User: The site on the yeast spliceosomal protein DIB1 mixes acidic side chains with greasy ones across helices and loops. How does an antibody cover the hydrophobic parts without stranding those charges away from water?

The target sequence is: MGSVFLPHLRTGWHVDQAILSEDDRLVIVRFGREEEKDCMIIDEVLFQISEKIKNFAVIYLCNIDRVPDFNTMYELDNPGEPFTIMFFYRNKHMMCDFGTGNNNKLNFMISDKQELIDIIETIYRGAKKGKGLVISPTDYSTVRKLR

The starting antibody Fv is: VH: EVKLHQSGAELVNPGASVKISCKAPGYIIRLHAMEWVKQRPGHGLEWIGEIKPGLGKINYNEKFKDKATFTADTSSNTAYMQLSSLTSDDSAVYYCAKGAVLYWGQGTTVTVSS VL: DIELTQSPSSMYASLGERVTITCKASQDIRKYLNWFQQKPGKSPKTLIYHASRLKDGVPSRFSGSGSGQDYSLIISSLEFEDMGIYYCLQNYGKPFTFGGGTKLELK

Predicted structure:
């Protein structure tokens, strides 16, 4: 029940404060609706890795109906996209080239814990070097985009 | 409570330029889109466009593409709109807004003298 | 551009009356519609976002409904402080566009 145990950000202000609260860790925000099946699945994966990544990342959840502030900006409510995961370091939105044509967000299912950890580590290392864009350790160009 | 704070009223000559500022205390403008809106009596409300500093993107309404220029200074946490080649048609109240026009600034009245 | 047709353009209503204002979009906007109020000489104040969600601090007599192309703002029991101009705004497609406004006056 990762959607129950992971912290929820209740307003756009809380999203900004969560991102500000970290000097040296990656802030991970999952945007979505925790009632949706794919969102519950990814939240469980995120919860299960949270302890392993705690030294370099922290995970927050944000309901896009309750917090609409970012929906049009990041195109969060697309049909067939049950969730979006975004990464922030020191108040900066971190981009990652997954090979999908969208570097702004992770919007496809990853059920393998180590695969997700590897992505997060790669983004963190790039952020520490001052990079705004990193290349994913795995190529997802063949992944069919969730609608 | 979100408050967007805009610079004060401007009285300007035709042909001049004006630059309006907008701050969102407590928010990180790099993480948000800032929108600009024009209001004149008899012409309703018009969306001028938006700036997304964190994405490096600016979208102008085509009607205003040659009139307005958006910038943002993330170090001072301030968004700006410059209006150029001012005419009497540019006399209006201008608003900044945030969250896809969810939160409104107090407005800046621009008056172009004859 | 997505057109919003707001009705009526003006109306008179009595205190305690139920008021309904409508906004019709030229295409499906998937509930990306805000309602805001503007009093003379004041900045706009958002009442409703995402068609039906009440913004914090807005009295519960305000409500919104609708989907697709058809949206409504409802004031369940009109109060004196509710006089002003009401607008809808779509933030689904760019350019964002506004309804023409509804001036609400005391009868």
């Amino acid at each position: 029940m990762g959607s129950v145990f992971l912290p929820h950000l209740r307003t756009g202000w809380h999203v900004d404060q969560a991102i500000l609260s970290e000097d040296d860790r990656l802030v991970i925000v999952r945007f979505g609706r925790e009632e949706e099946k794919d969102c519950m699945i990814i939240d469980e994966v995120l919860f299960q890795i949270s302890e392993k990544i705690k030294n370099f990342a922290v995970i927050y959840l944000c309901n896009i109906d309750r917090v609409p502030d970012f929906n049009t900006m990041y195109e969060l409510d697309n049909p067939g996209e049950p969730f979006t995961i975004m990464f922030f370091y020191r108040n900066k939105h971190m981009m990652c080239d997954f090979g999908t044509g969208n570097n702004n967000k992770l919007n496809f299912m990853i059920s393998d814990k180590q695969e997700l950890i590897d992505i997060i580590e790669t983004i963190y290392r790039g952020a520490k070097k001052g990079k705004g864009l990193v290349i994913s350790p795995t190529d997802y160009s063949t992944v069919r985009k969730l609608r | 409570e979100v408050k967007l704070h805009q610079s004060g009223a401007e009285l300007v000559n035709p042909g001049a330029s004006v630059k309006i500022s907008c701050k969102a205390p407590g928010y990180i403008i790099r993480l948000h889109a800032m929108e600009w809106v024009k209001q004149r009596p008899g012409h309703g409300l018009e969306w001028i466009g938006e700036i997304k500093p964190g994405l490096g993107k600016i979208n102008y309404n085509e009607k205003f593409k040659d009139k307005a220029t958006f910038t943002a200074d993330t170090s001072s946490n301030t968004a700006y709109m410059q209006l150029s080649s001012l005419t009497s048609d540019d006399s209006a109240v201008y608003y900044c807004a945030k969250g896809a026009v969810l939160y409104w600034g107090q407005g800046t009245t621009v008056t172009v003298s004859s | 551009d997505i057109e919003l047709t707001q009705s009526p353009s003006s109306m008179y209503a009595s205190l305690g009356e139920r008021v309904t204002i409508t906004c019709k979009a030229s295409q499906d906007i998937r509930k990306y519609l805000n309602w805001f109020q503007q009093k003379p000489g004041k900045s706009p104040k958002t009442l409703i976002y995402h068609a039906s969600r009440l913004k914090d601090g807005v009295p519960s007599r305000f409500s919104g409904s609708g989907s697709g192309q058809d949206y409504s703002l409802i004031i369940s029991s009109l109060e004196f402080e509710d006089m002003g101009i009401y607008y809808c705004l779509q933030n689904y497609g760019k350019p964002f566009t506004f309804g023409g406004g509804t001036k609400l006056e005391l009868k």

Advisor: In general, it needs polar partners for the acids and a close fit elsewhere. Nothing here is measured in a lab: both the structures and the effect of each edit are computed predictions. Numbering runs sequentially along each chain rather than by an antibody scheme. Binder residues are marked heavy or light, and all others are the target's. Each design is compared with the parent sequence, the best one so far.

User: Take heavy G to K at position 26 and L to Y at position 55. The glycine's backbone hydrogen-bonds to target Q17, and the leucine rests against Y74. Does this design retain, exceed or fall short of the parent sequence's binding?

Advisor: It is predicted to retain it. The tyrosine reaches H93 as well as Y74, but the lysine finds no steady partner, and nearby contacts with W13, N91 and K92 disappear. Gains and losses may cancel. Neither edit is kept.

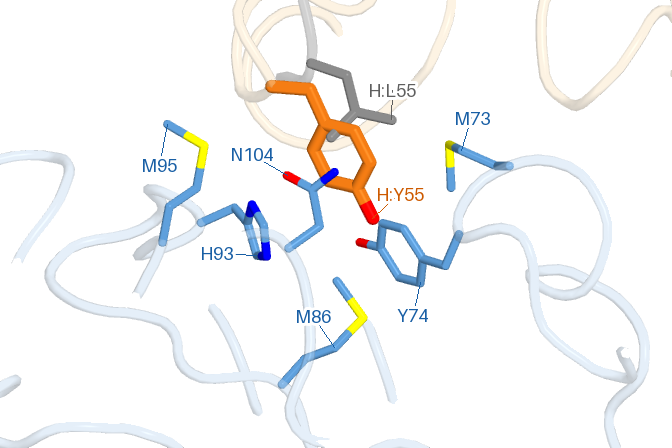
Heavy L to Y at position 55 near target Y74 and H93, with the old side chain gray, the new one orange and target residues blue. Here and below, any dashes link polar atoms that lie close in one sampled model; some don't hold up in repeat predictions, and the text doesn't count them.

User: Heavy Y27 lies against target W13. What happens to binding with Y to I at position 27?

Advisor: Predicted binding stays put. The isoleucine only grazes D16, and heavy R30 leaves K92, so the aromatic contact with W13 appears dispensable. The parent sequence stands.

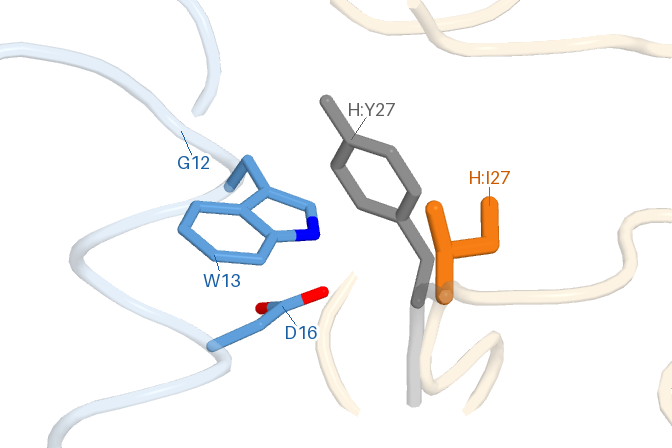
Heavy Y to I at position 27, with target W13 and D16.

User: Light R53 sits against target D65 and hydrogen-bonds to its backbone. If we swap R to H at position 53, does the binder hold on any differently?

Advisor: Yes, it is predicted to hold on better, and the edit is carried forward. The histidine keeps touching D65 without the hydrogen bond, while light Y49 gains contact with R66. A compact ring may let this part of the light chain settle more closely.

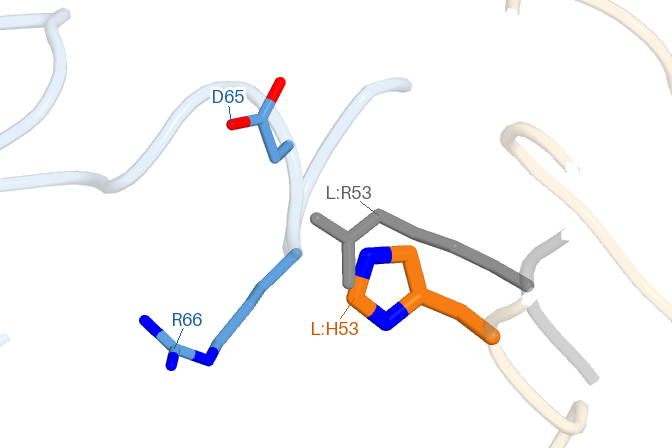
Light R to H at position 53, with target D65 and R66.

User: Heavy A33 just brushes target M73, as heavy G99 does D69. Do A to V at position 33 and G to Q at position 99 make the association less stable?

Advisor: Yes, the modelled association becomes far less stable, so both are dropped. The valine presses on M73, and the glutamine hardly engages D69. Heavy I28 loses its hold on D16, and heavy K52 its hydrogen bond to the T72 backbone. Extra bulk may displace the loops, though either edit could be responsible.

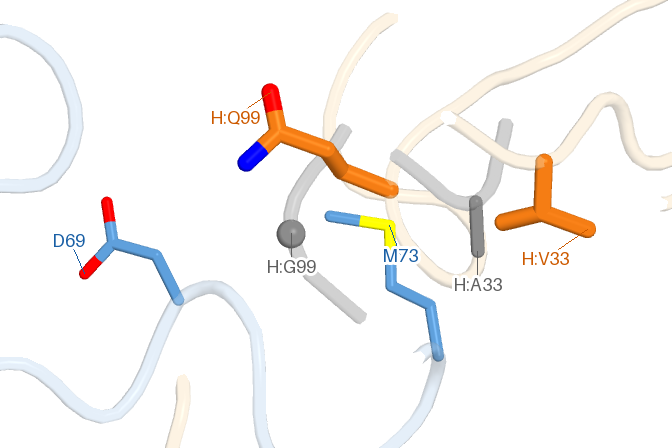
Heavy G to Q at position 99 and A to V at position 33, with target D69 and M73.

User: Heavy L31 contacts target I19 and F88, and its backbone hydrogen-bonds to Y74. Heavy G99 still skims D69. Would L to F at position 31 with G to S at position 99 tend to improve or spoil binding?

Advisor: The pair is predicted to improve it, and both join the parent sequence. The phenylalanine spreads over D16, I19, L20 and N91, the serine settles against D69, and heavy K52 gains a salt bridge to E75. Better engagement of these acids may outweigh some packing lost elsewhere, but this design cannot separate the edits.

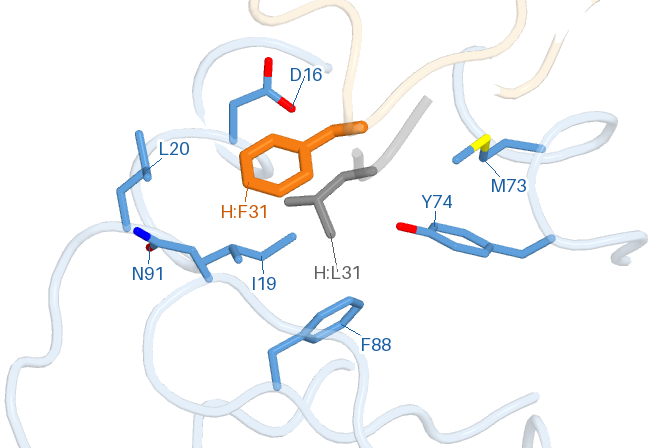
Heavy L to F at position 31, with target D16, I19, L20, F88 and N91.

User: Heavy E50 scarcely reaches target T72, and heavy L55 now rests on M73. With E to R at position 50 and L to I at position 55, does the design bind less or more avidly?

Advisor: Far less avidly, by prediction, and neither is kept. The arginine only skims T72 and M73, while the isoleucine shifts to H93. Despite new contacts elsewhere, heavy K52 loses both T72 and its salt bridge to E75. Reversing a charge so near that lysine may push it out of place, although the isoleucine could contribute.

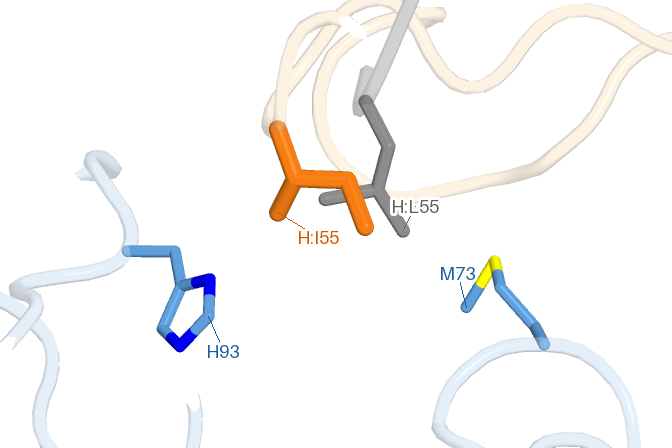
Heavy L to I at position 55, with target M73 and H93.

User: Light R30 forms a salt bridge with target D77, hydrogen-bonds to its backbone and touches P79. Does R to Q at position 30 retain, exceed or fall short of the parent sequence's binding?

Advisor: It retains it in the prediction, even though the glutamine makes no steady contact. Perhaps the arginine's interactions repay little more than the cost of shedding water. The edit is not adopted.

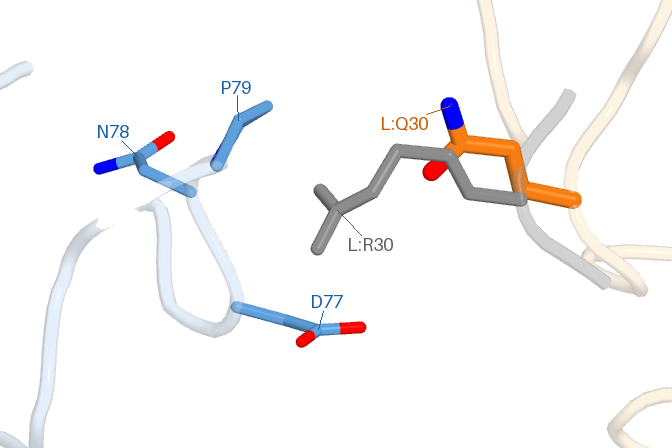
Light R to Q at position 30, with target D77 and P79.

User: Heavy A33 and heavy L55 both lean on target M73. What happens to binding with A to P at position 33 and L to I at position 55?

Advisor: Computed binding decreases, so the parent sequence stays. The proline still meets M73, but the isoleucine nearly loses it. Heavy F31 trades D16 and L20 for F88, and light R30 approaches the like charge of target R33. Proline's rigid backbone or isoleucine's branching may shift the fit.

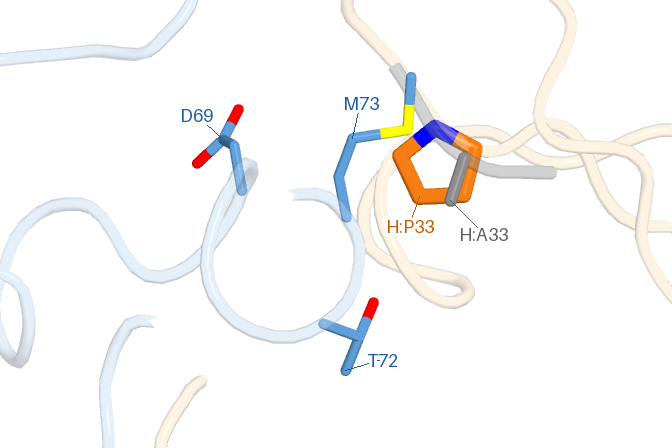
Heavy A to P at position 33, with target D69, T72 and M73.

User: Heavy I28 lies against target D16 and L20, and light R30 holds D77 and P79. With heavy I to A at position 28 and light R to I at position 30, does the binder hold on differently?

Advisor: Yes, its predicted hold weakens, and both are discarded. The alanine only grazes D16, the new isoleucine only grazes D77, and heavy F31 loses D16. Since glutamine is tolerated at light position 30, the missing salt bridge alone is an unlikely explanation. Loosening both patches together may be the cost.

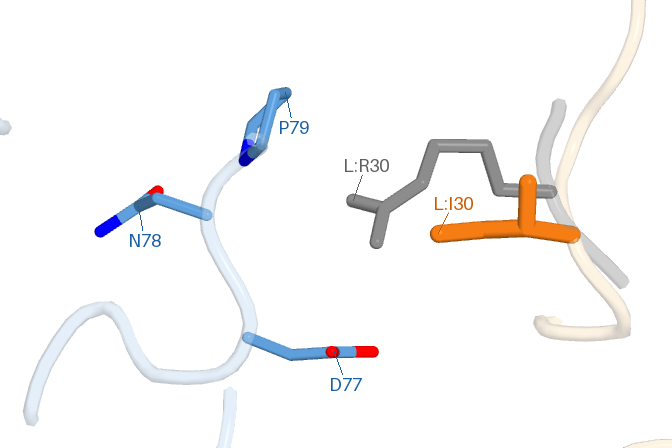
Light R to I at position 30, with target D77 and P79.

User: Heavy H32 hydrogen-bonds to target D16 and nestles against it and F70, while heavy A33 meets M73. Do H to L at position 32 and A to T at position 33 destabilize the association?

Advisor: Yes, it is predicted to be far less stable, and neither is kept. The binder cannot be placed reliably, so there are no new contacts to interpret. Leucine's side chain cannot replace the hydrogen bond, and threonine may crowd M73, but both explanations are conjecture.

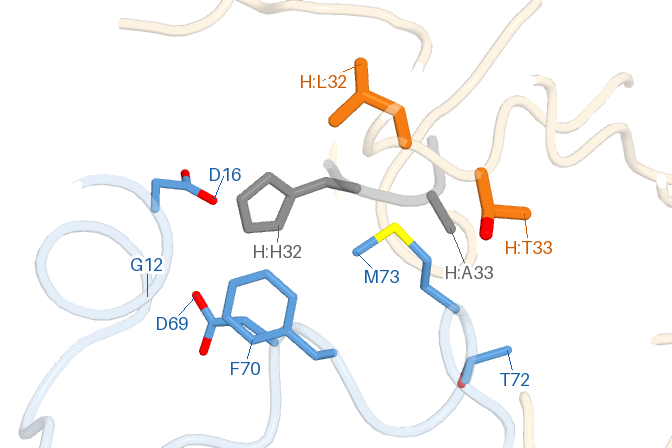
Heavy H to L at position 32 and A to T at position 33, with target D16, F70 and M73.

User: Heavy L55 touches target M73, and heavy A100 just reaches T72. Would L to W at position 55 with A to L at position 100 improve or spoil binding?

Advisor: It seems to do neither in the prediction. The tryptophan covers M73, Y74, E75, M86, H93 and N104 and hydrogen-bonds to H93. The new leucine has no steady partner, however, and heavy S99 slips off D69. The broader contact may be offset by changes in the third heavy loop. The parent sequence is unchanged.

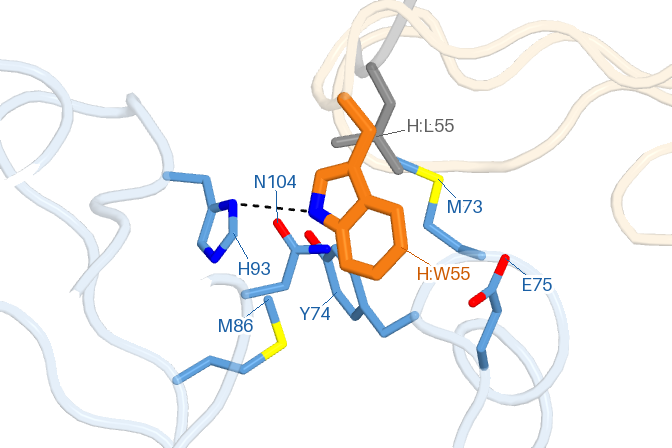
Heavy L to W at position 55, with target M73, Y74, E75, M86, H93 and N104.

User: With only heavy A to F at position 33, where the alanine meets target M73, does the design bind less or more avidly?

Advisor: It is expected to bind far less avidly, so alanine stays. The ring still touches M73, but heavy F31 loses L20, and heavy K52 loses its packing and hydrogen bond with T72. As a lone edit, it suggests that this position has too little room for a large side chain.

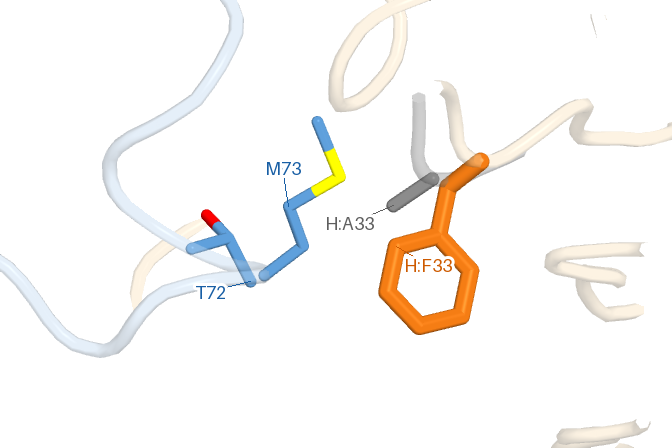
Heavy A to F at position 33, with target T72 and M73.

User: Heavy F31 covers target D16, I19, L20 and N91. Does reverting F to L at position 31 retain, exceed or fall short of the parent sequence's binding?

Advisor: Predicted binding is retained. The leucine returns to I19 and F88 and restores its backbone hydrogen bond to Y74, although salt bridges to E75 and D69 are lost elsewhere. Either hydrophobic residue seems to serve, which points to heavy S99 as the likelier source of the earlier gain. The parent sequence keeps phenylalanine.

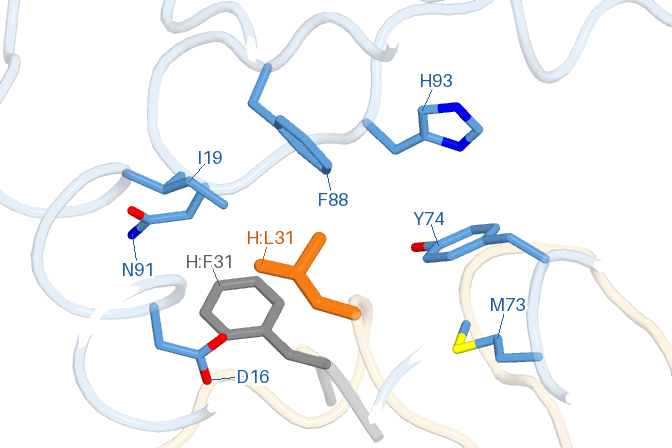
Heavy F to L at position 31, with target I19, Y74, F88 and N91.

User: Heavy R30 hydrogen-bonds to the backbone of target N91, and heavy A100 brushes T72. What happens to binding with R to L at position 30 and A to G at position 100?

Advisor: Modelled binding increases, and both edits are carried forward. Their own contacts don't explain it, since the leucine only skims M73 and N91 and the glycine only skims T72. The benefit may be indirect, as heavy L55 gains Y74 and H93, and heavy L102 gains P68. Neither edit can be credited alone.

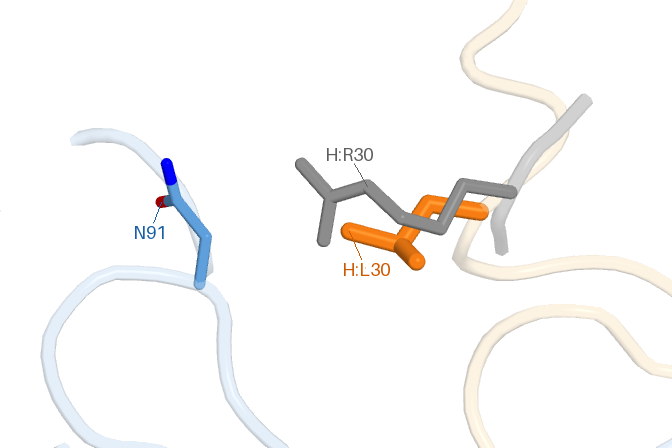
Heavy R to L at position 30, with target N91.

User: Heavy G26 grazes target W13, and heavy K98 forms a salt bridge with D69. Do G to T at position 26 and K to R at position 98 make the association less stable?

Advisor: Yes, its computed stability falls sharply, and both are dropped. Neither new residue makes steady contact, so the salt bridge goes despite the conserved charge. Heavy Y27 also takes the place of heavy I28 against D16 and L20, and the isoleucine's backbone hydrogen bond to D16 disappears. The shifted loop, the lost bridge or both may account for the fall.

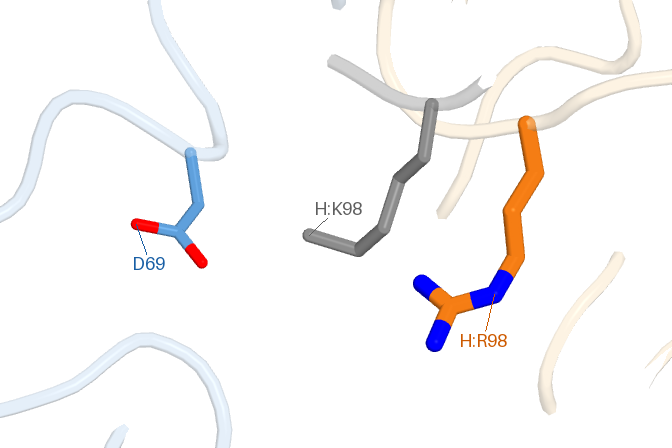
Heavy K to R at position 98, with target D69.

User: Heavy I28 rests on target D16 and L20 with its backbone hydrogen-bonded to D16, and heavy A33 meets M73. With I to S at position 28 and A to S at position 33, does the binder hold on differently?

Advisor: Not really; the predicted hold is about the same, and the parent sequence stays. Heavy S28 loses the packing but keeps the backbone bond, heavy S33 still meets M73, and heavy Y103 gains D69. The backbone may matter more than the side chain at heavy position 28, and serine seems small enough for heavy position 33.

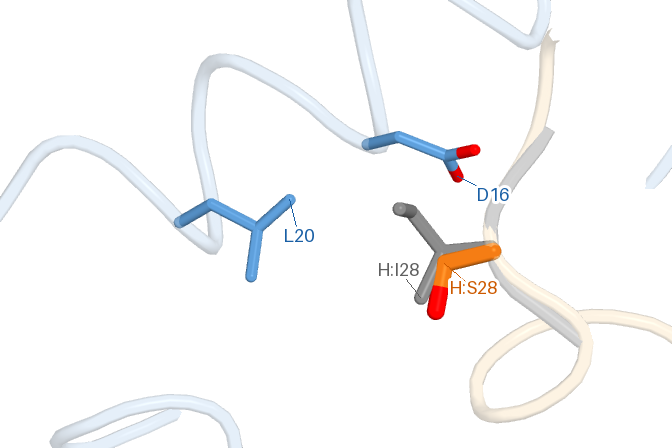
Heavy I to S at position 28, with target D16 and L20.

User: Which design is best overall?

Advisor: It carries light R to H at position 53, plus heavy R to L at position 30, L to F at position 31, G to S at position 99 and A to G at position 100. Its predicted binding is far better than the start's, and its interface is modelled with confidence.

Its sequence is: VH: EVKLHQSGAELVNPGASVKISCKAPGYIILFHAMEWVKQRPGHGLEWIGEIKPGLGKINYNEKFKDKATFTADTSSNTAYMQLSSLTSDDSAVYYCAKSGVLYWGQGTTVTVSS VL: DIELTQSPSSMYASLGERVTITCKASQDIRKYLNWFQQKPGKSPKTLIYHASHLKDGVPSRFSGSGSGQDYSLIISSLEFEDMGIYYCLQNYGKPFTFGGGTKLELK

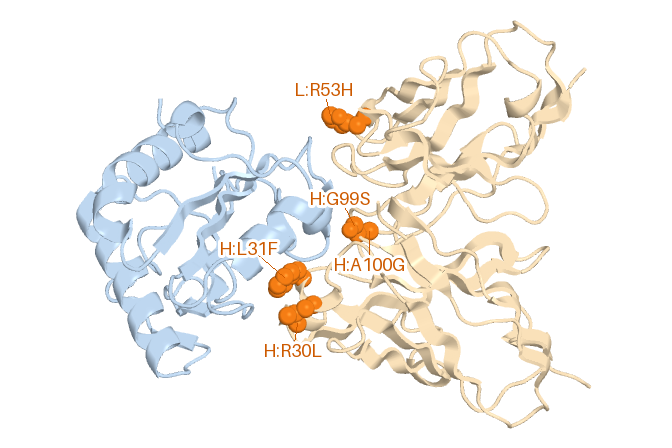
The whole final complex, with the target pale blue, the binder pale orange and side chains that differ from the start as orange spheres.

User: What does this target want from a binder?

Advisor: The predictions favor polar partners placed precisely around snug hydrophobic contacts. Target D16 takes hydrogen bonds from heavy H32 and the backbone of heavy I28. D69 pairs with heavy K98 and heavy S99, E75 with heavy K52, heavy K57 and light K94, and D77 with light Y32. Leucine or phenylalanine at heavy position 31 covers I19, while heavy L55 lies over M73, Y74 and H93. Heavy position 33 suits alanine or serine, and histidine is favored over arginine at light position 53.

The predictions argue most directly against bulk at heavy position 33. Paired edits also warrant caution about replacing heavy H32, putting arginine at heavy position 50 or 98, or putting threonine at heavy position 26 or isoleucine at heavy position 55. More positive charge or a wider contact is no guarantee of better predicted binding, so a new side chain should leave its neighbors' hydrogen bonds and salt bridges in place.